Design review of a nanobody against phosphoribosylformylglycinamidine synthase

The nanobody covers an exposed strand and the neighboring helices of phosphoribosylformylglycinamidine synthase from Thermoproteaceae, a surface that mixes hydrophobic and charged side chains. Its CDR2 and CDR3 loops hydrogen-bond to the strand's backbone. Every structure and outcome described here is computed, and none has been measured.

Target sequence, possibly one domain of the enzyme: MKYAVYLNVTYKPSIRDPEGETISKDLLGRLGYSVEVRAGKCLVLVIDAQSPEEAASNALKIAKEARLGNPNVHVVEVLKVAPL

Starting nanobody: DVQLVESGGGSVQAGGSLRLSCAASGRTYSIGRVAWFRQAPGKEREFVVAINLVYDTTSYADSVKGRFTISVDNAKDTVYLQMNSLKPEDTAVYYCAAEDRLTEDGRRRKYWGLGTQVTVSS

Modelled complex:
Amino acid sequence: MKYAVYLNVTYKPSIRDPEGETISKDLLGRLGYSVEVRAGKCLVLVIDAQSPEEAASNALKIAKEARLGNPNVHVVEVLKVAPL
Amino acid sequence: DVQLVESGGGSVQAGGSLRLSCAASGRTYSIGRVAWFRQAPGKEREFVVAINLVYDTTSYADSVKGRFTISVDNAKDTVYLQMNSLKPEDTAVYYCAAEDRLTEDGRRRKYWGLGTQVTVSS
Repeated sequence: MKYAVYLNVTYKPSIRDPEGETISKDLLGRLGYSVEVRAGKCLVLVIDAQSPEEAASNALKIAKEARLGNPNVHVVEVLKVAPL
Repeated sequence: DVQLVESGGGSVQAGGSLRLSCAASGRTYSIGRVAWFRQAPGKEREFVVAINLVYDTTSYADSVKGRFTISVDNAKDTVYLQMNSLKPEDTAVYYCAAEDRLTEDGRRRKYWGLGTQVTVSS
């Protein structure tokens, strides 16, 4: 069965996020909002698996092998798994 | 860091209903699973129900199926447990638990509330 696995790659909380800071200060701040922003990249992997749990595990294995994130500075997490 | 606070416990007669709330605060956007557990005096803590926000699935212990319903209000960062047709054997301290979403490093933080007492009398 095919699943869409939504992987989110963001900076670890302790790591400075320049894109998020720019959006918060230069875009939202100019509009009068006081909002903290953390920016990330969502990668949707289409994976054949027997269960959503297997699909999520396989997606994270692929992310590690392909270095979709840098483990020193990023968190790679499964946001959602949806059947296709 | 995530904090969980349960409320809504109390005393009720058998056949009655209660709704428990689990309010989350802090870094709540990292939570992928929320569950309720209960512990009666002299017994081990037992699973009641969970909702997995990543898979959009729910699971219920056999003893509560058809009587209990879990739901989520994302706007309030709150999970509810609606308990209907209560029985004396449902008497316990009910604990809310939350778990981070699955990450590449495999570590999942768990968070526990302090619990809320539910007492069901005959």

Numbering is sequential along each chain, with no antibody scheme. Each variant is built on and compared with the template, the best design so far.

The first variant puts leucine in place of both Val54 and Tyr55 in CDR2, and arginine in place of Thr103 in CDR3. On the target, Val54 touches Leu79 and Lys80; Tyr55 touches Pro52, Glu53 and Val81; and Thr103 touches Val75 and Glu77. The combination is computed to be unfavorable. Leu55 keeps the same partners, but Leu54 trades Lys80 for Val78 and Arg103 loses Glu77. No one change can be blamed.

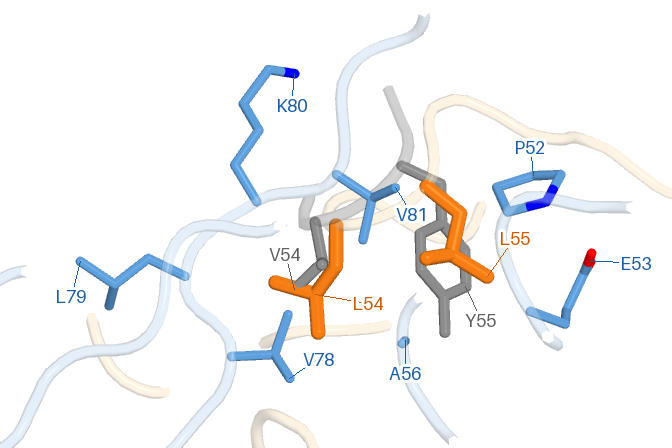
Leucines in place of Val54 and Tyr55 near target Pro52, Glu53 and Val78 to Val81, with old side chains gray, new ones orange and target residues blue. Throughout, dashed lines are the polar contacts of just the one model drawn; a bond that most other predictions lack is treated as absent in the text.

Next comes tryptophan in place of Glu104, which rests against target Lys64 and Val76 and shares a backbone hydrogen bond with Val76. The modelled interface improves, and this becomes the template. Trp104 keeps those contacts and adds Leu60, Ala63, Gly69, Asn70, Pro71 and Val75. Its broad ring probably fills a largely nonpolar hollow between helix, loop and strand that glutamate leaves open.

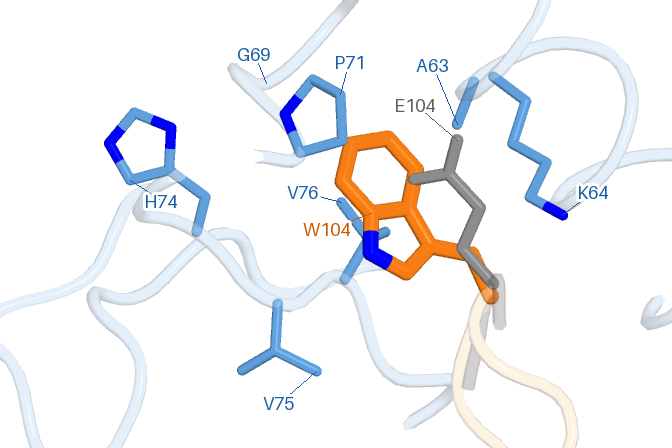
Tryptophan in place of Glu104, among target Ala63, Lys64, Gly69, Pro71 and Val76.

Threonine in place of Val54 is paired with glutamate in place of Leu102. The valine lies against target Leu79 and Lys80, the leucine against Leu60. The pair comes out ahead in the prediction and is carried forward. Both new side chains touch Val78, and their backbone hydrogen bonds, to Val81 and Val78 respectively, persist. Polar groups may suit these spots along the strand's edge, though neither change is tested alone here.

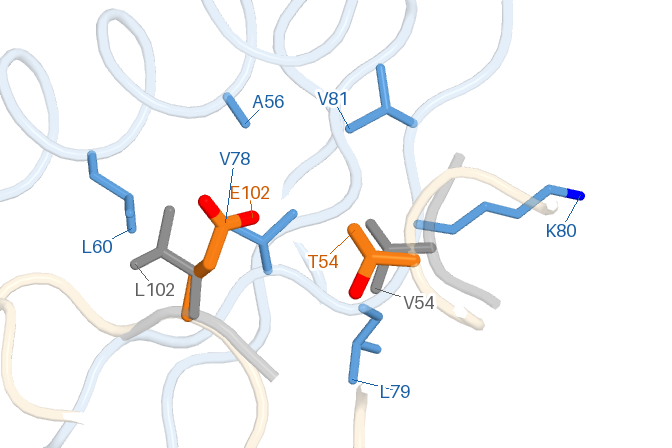
Threonine in place of Val54 and glutamate in place of Leu102, near target Leu60, Val78 and Lys80.

Tyrosine in place of Thr103 alters a residue that spans target Val75 and Glu77. It is predicted to weaken binding sharply. Tyr103 touches only Glu77, and its ring may be too bulky to sit well on the strand.

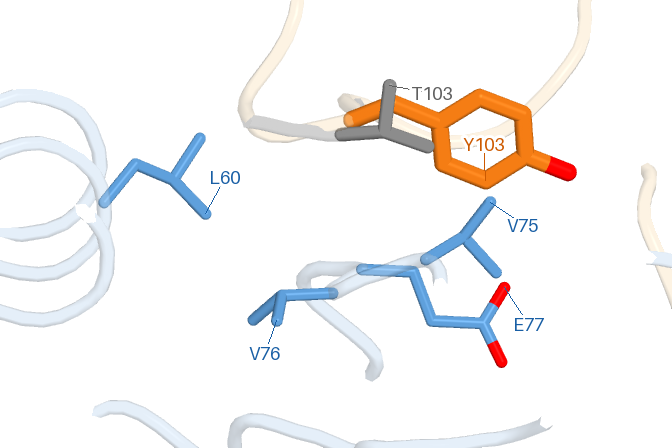
Tyrosine in place of Thr103, beside target Val75 and Glu77.

Another variant has tryptophan in place of Leu53, valine in place of Thr54 and serine in place of Arg107. Leu53 grazes target Leu79, Thr54 meets Val78 and Lys80, and Arg107 has no lasting partner. The prediction is essentially unchanged, so the template stays. Trp53 only brushes the target, Val54 returns to Leu79 and Lys80, and Ser107 makes no stable contact, which suggests that little new surface is buried.

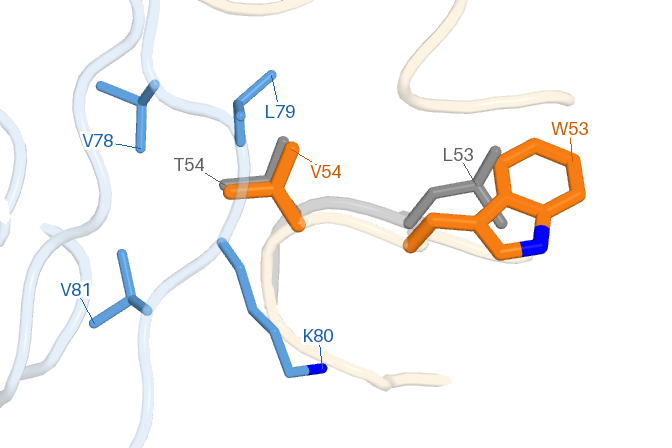
Tryptophan in place of Leu53 and valine in place of Thr54, near target Val78 to Val81.

Tyrosine in place of Arg101 changes a side chain that lies on target Leu79 and forms a salt bridge with Glu77. The variant comes out level in the prediction and is not adopted. Tyr101 covers Glu77, Val78 and Leu79, so packing may compensate for the missing charge pair.

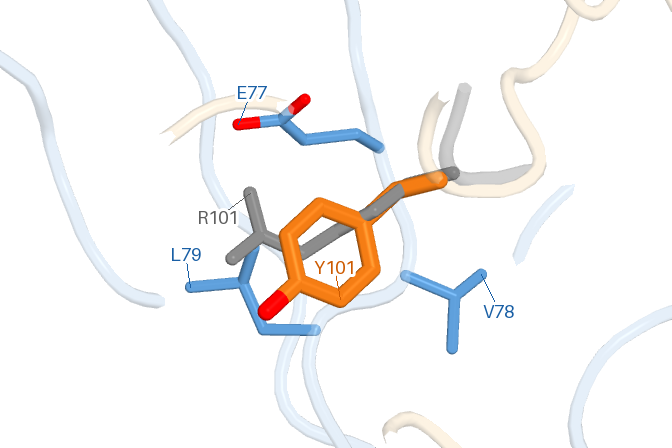
Tyrosine in place of Arg101, over target Glu77, Val78 and Leu79.

Tyrosine in place of Leu53, lysine in place of Arg101 and asparagine in place of Thr103 arrive together. The old residues respectively skim target Leu79, touch Glu77 and Leu79, and span Val75 and Glu77. This set is predicted to strengthen binding and becomes the template. All three keep the same neighbors, and Lys101 even lacks the salt bridge, so the contacts do not explain the gain.

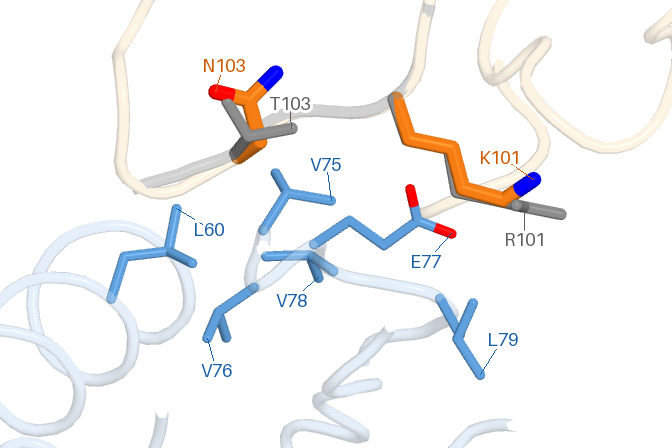
Lysine in place of Arg101 and asparagine in place of Thr103, along target Val75 to Leu79.

Alanine in place of Thr54 trims the side chain that meets target Val78 and Lys80. The change is computed to be neutral, and threonine stays. Ala54 loses both contacts but retains the backbone hydrogen bond to Val81, which may be this position's main contribution.

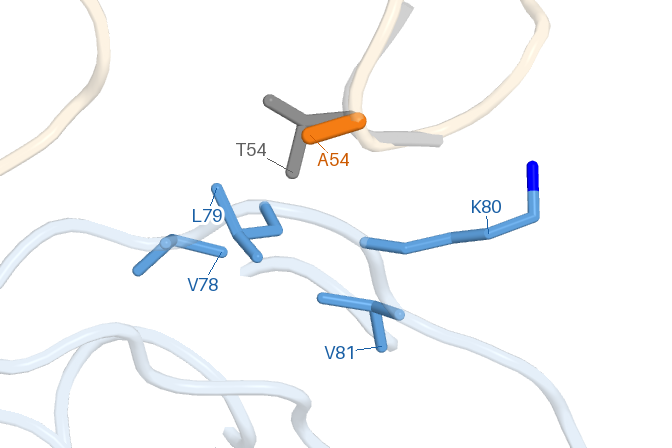
Alanine in place of Thr54, near target Val78, Lys80 and Val81.

The next variant combines phenylalanine in place of Tyr29, glutamine in place of Thr54 and leucine in place of Asn103. Tyr29, in CDR1, brushes target Arg38; Thr54 touches Val78 and Lys80; and Asn103 touches Val75 and Glu77. The modelled interface deteriorates badly. Phe29 has no lasting contact, Gln54 exchanges its packing for a hydrogen bond to the Val78 backbone, and Leu103 loses Val75. A poorer fit along the strand is plausible, but the changes cannot be separated.

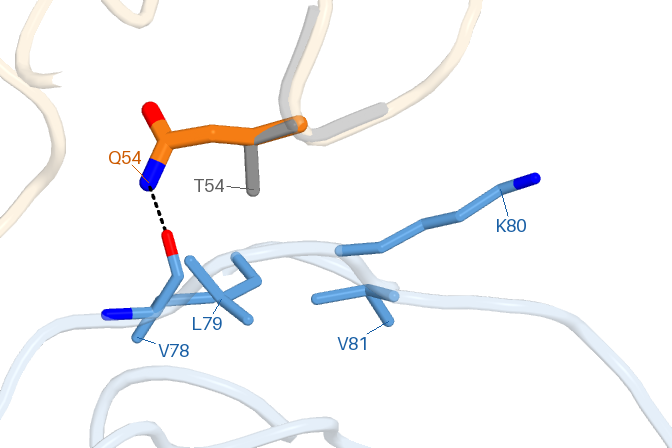
Glutamine in place of Thr54, near target Val78 to Val81.

Phenylalanine in place of Tyr55 removes the hydroxyl from a ring now lying against target Pro52, Glu53, Ala56 and Val81. This is expected to hurt. Phe55 keeps all four partners, while binder Thr54 loses target Lys80. The hydroxyl may suit the polar surroundings of Glu53, although the contacts give no clear cause.

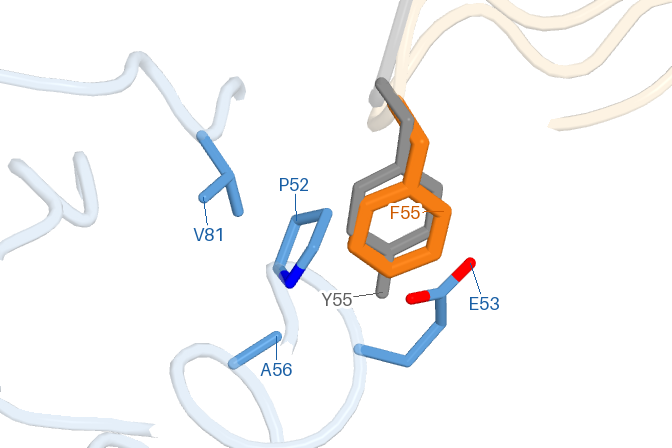
Phenylalanine in place of Tyr55, against target Pro52, Glu53, Ala56 and Val81.

Threonine in place of Arg27 accompanies aspartate in place of Asn103. Arg27 touches target Pro13 and sits near the like-charged Arg38, while Asn103 lies on Val75 and Glu77. The variant comes out behind in the prediction, despite a new salt bridge between binder Asp105 and target Lys64. Thr27 loses contact, and Asp103 keeps its partners but brings a negative charge beside Glu77. Either could be responsible.

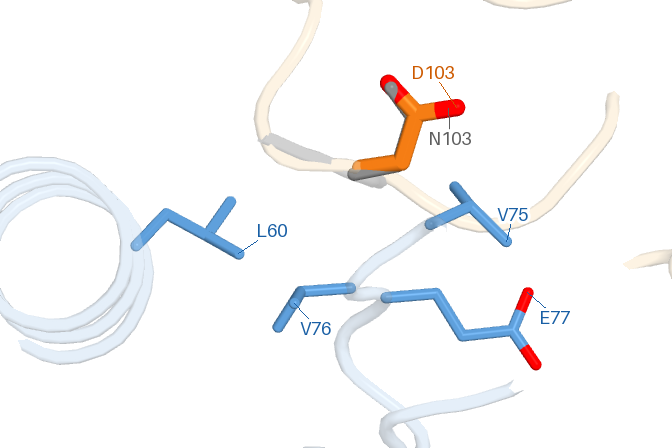
Aspartate in place of Asn103, beside target Val75 and Glu77.

Asparagine in place of Tyr55 swaps out the ring that covers target Pro52, Glu53, Ala56 and Val81. The swap is computed to be unfavorable. Asn55 touches Pro52 and hydrogen-bonds to Glu53, which apparently does not make up for leaving Ala56 and Val81.

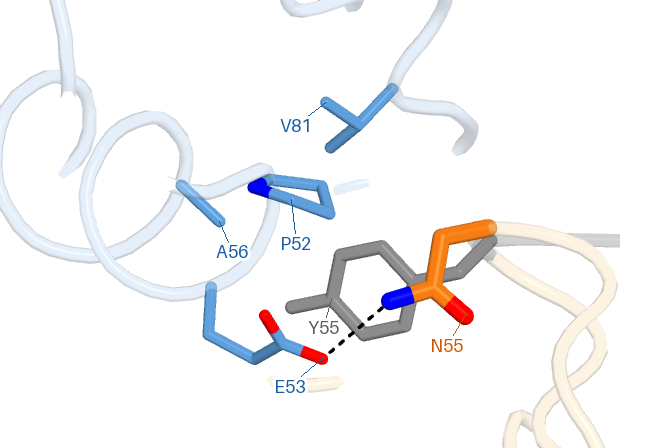
Asparagine in place of Tyr55, near target Pro52, Glu53, Ala56 and Val81.

Leucine in place of Glu102 and glutamate in place of Trp104 restore two starting residues. Glu102 touches target Val78, and Trp104 occupies the hollow between Leu60 and Pro71. The variant falls far behind in the prediction. Leu102 still meets Val78, but Glu104 reaches only Lys64 and Val76. Given the earlier single change at 104, the vacated hollow is the likely main cause.

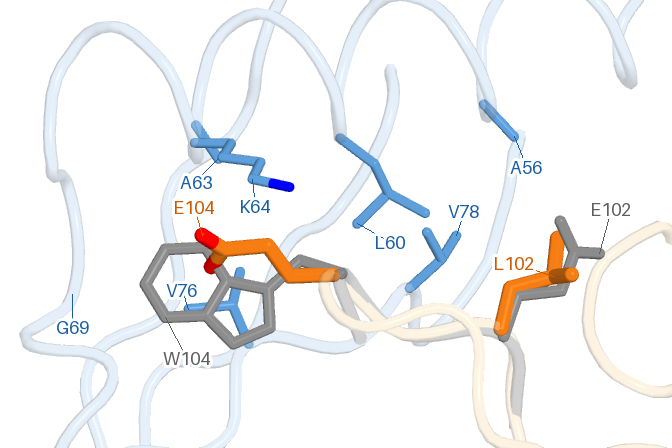
Leucine in place of Glu102 and glutamate in place of Trp104, near target Leu60, Lys64, Val76 and Val78.

Tyrosine in place of Trp104 offers a different aromatic ring to that same hollow. It is expected to hurt greatly. Tyr104 gains a hydrogen bond to the backbone of target Gly69 but loses packing against Gly69, Asn70 and Val75. The site seems to need the full breadth of tryptophan's two rings.

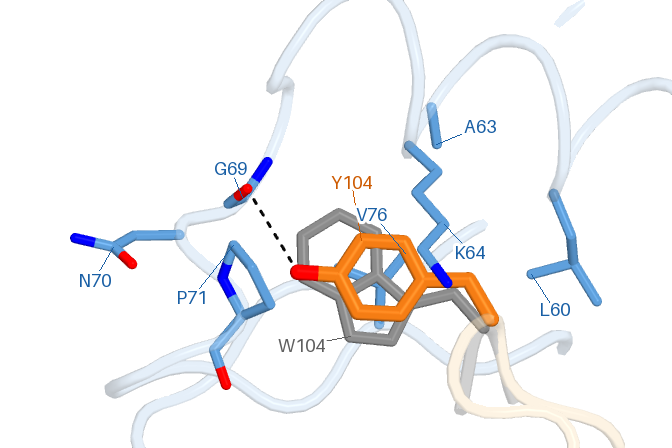
Tyrosine in place of Trp104, among target Leu60, Lys64, Gly69, Asn70 and Pro71.

Glutamate in place of Lys101 reverses the charge of a residue resting on target Glu77 and Leu79. The modelled interface deteriorates. Glu101 packs against neither, and its charge lies close to Glu77, so repulsion and lost packing probably both contribute.

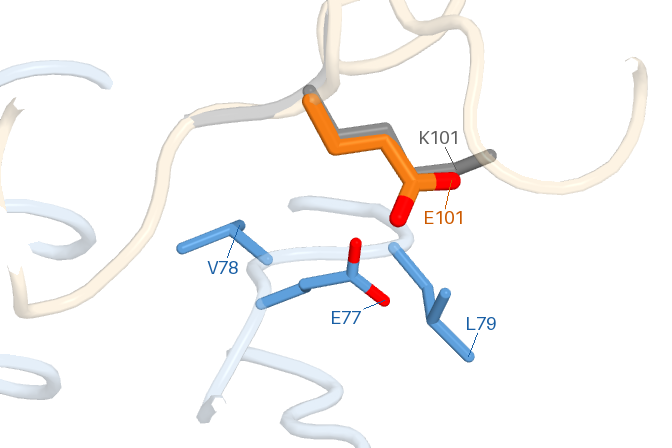
Glutamate in place of Lys101, near target Glu77 and Leu79.

Leucine in place of Lys101 is combined with tyrosine in place of Asn103. Both old residues touch target Glu77, with the lysine also on Leu79 and the asparagine on Val75. Together the changes are predicted to weaken binding. The partners stay the same and offer no explanation, though tyrosine at 103 also fares poorly on its own.

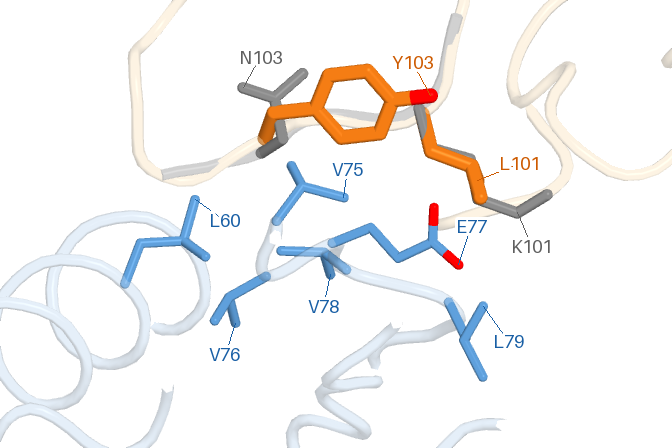
Leucine in place of Lys101 and tyrosine in place of Asn103, along target Val75 to Leu79.

Lysine in place of Tyr55 comes with isoleucine in place of Asn103. The tyrosine covers target Pro52, Glu53, Ala56 and Val81, and the asparagine spans Val75 and Glu77. This pair is computed to be strongly unfavorable. Ile103 adds Val76, while Lys55 gives up Ala56 and Val81. Losing the ring may account for part of the decline, but neither change is isolated.

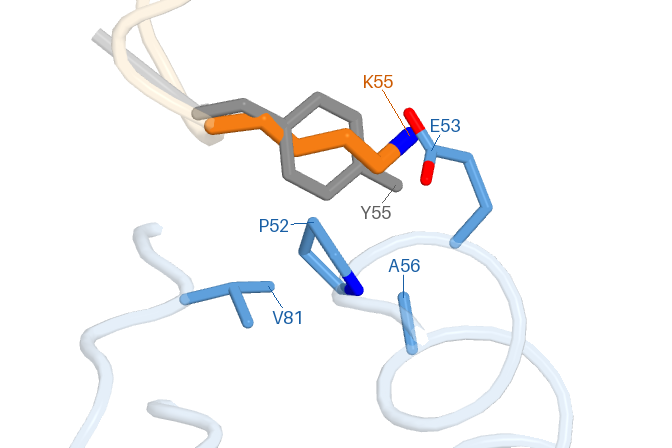
Lysine in place of Tyr55, near target Pro52, Glu53, Ala56 and Val81.

The best design is therefore the template carrying Tyr53, Thr54, Lys101, Glu102, Asn103 and Trp104. It comes out far ahead of the start in the prediction, and its interface is modelled with confidence.

Final nanobody: DVQLVESGGGSVQAGGSLRLSCAASGRTYSIGRVAWFRQAPGKEREFVVAINYTYDTTSYADSVKGRFTISVDNAKDTVYLQMNSLKPEDTAVYYCAAEDKENWDGRRRKYWGLGTQVTVSS

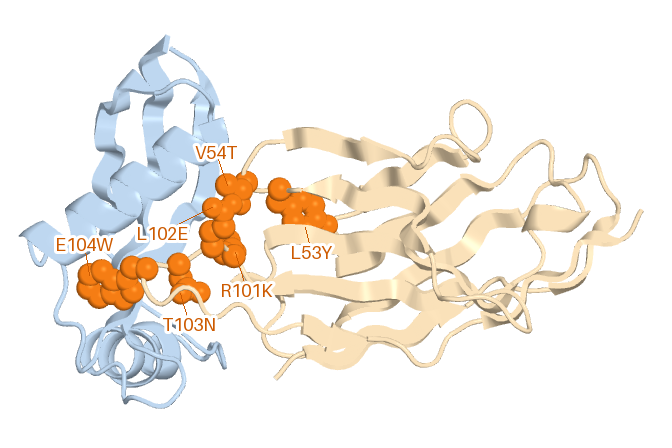
The final complex, with the target pale blue, the binder pale orange and side chains that differ from the start as orange spheres.

The predictions favor a binder that follows the target's strand, with backbone hydrogen bonds from binder positions 54, 102 and 104 to target Val81, Val78 and Val76. The clearest side-chain preferences are tryptophan at 104, filling the hollow by target Leu60, Ala63 and Pro71, and tyrosine at 55, covering target Pro52, Ala56 and Val81. Position 54 tolerates small residues, and 102 accommodates glutamate. Position 101 accepts lysine, arginine or tyrosine over target Glu77 and Leu79, while 103 does best with compact, uncharged threonine or asparagine. The predictions argue against a smaller residue at 104 or 55, an aromatic ring at 103, and a negative charge facing target Glu77.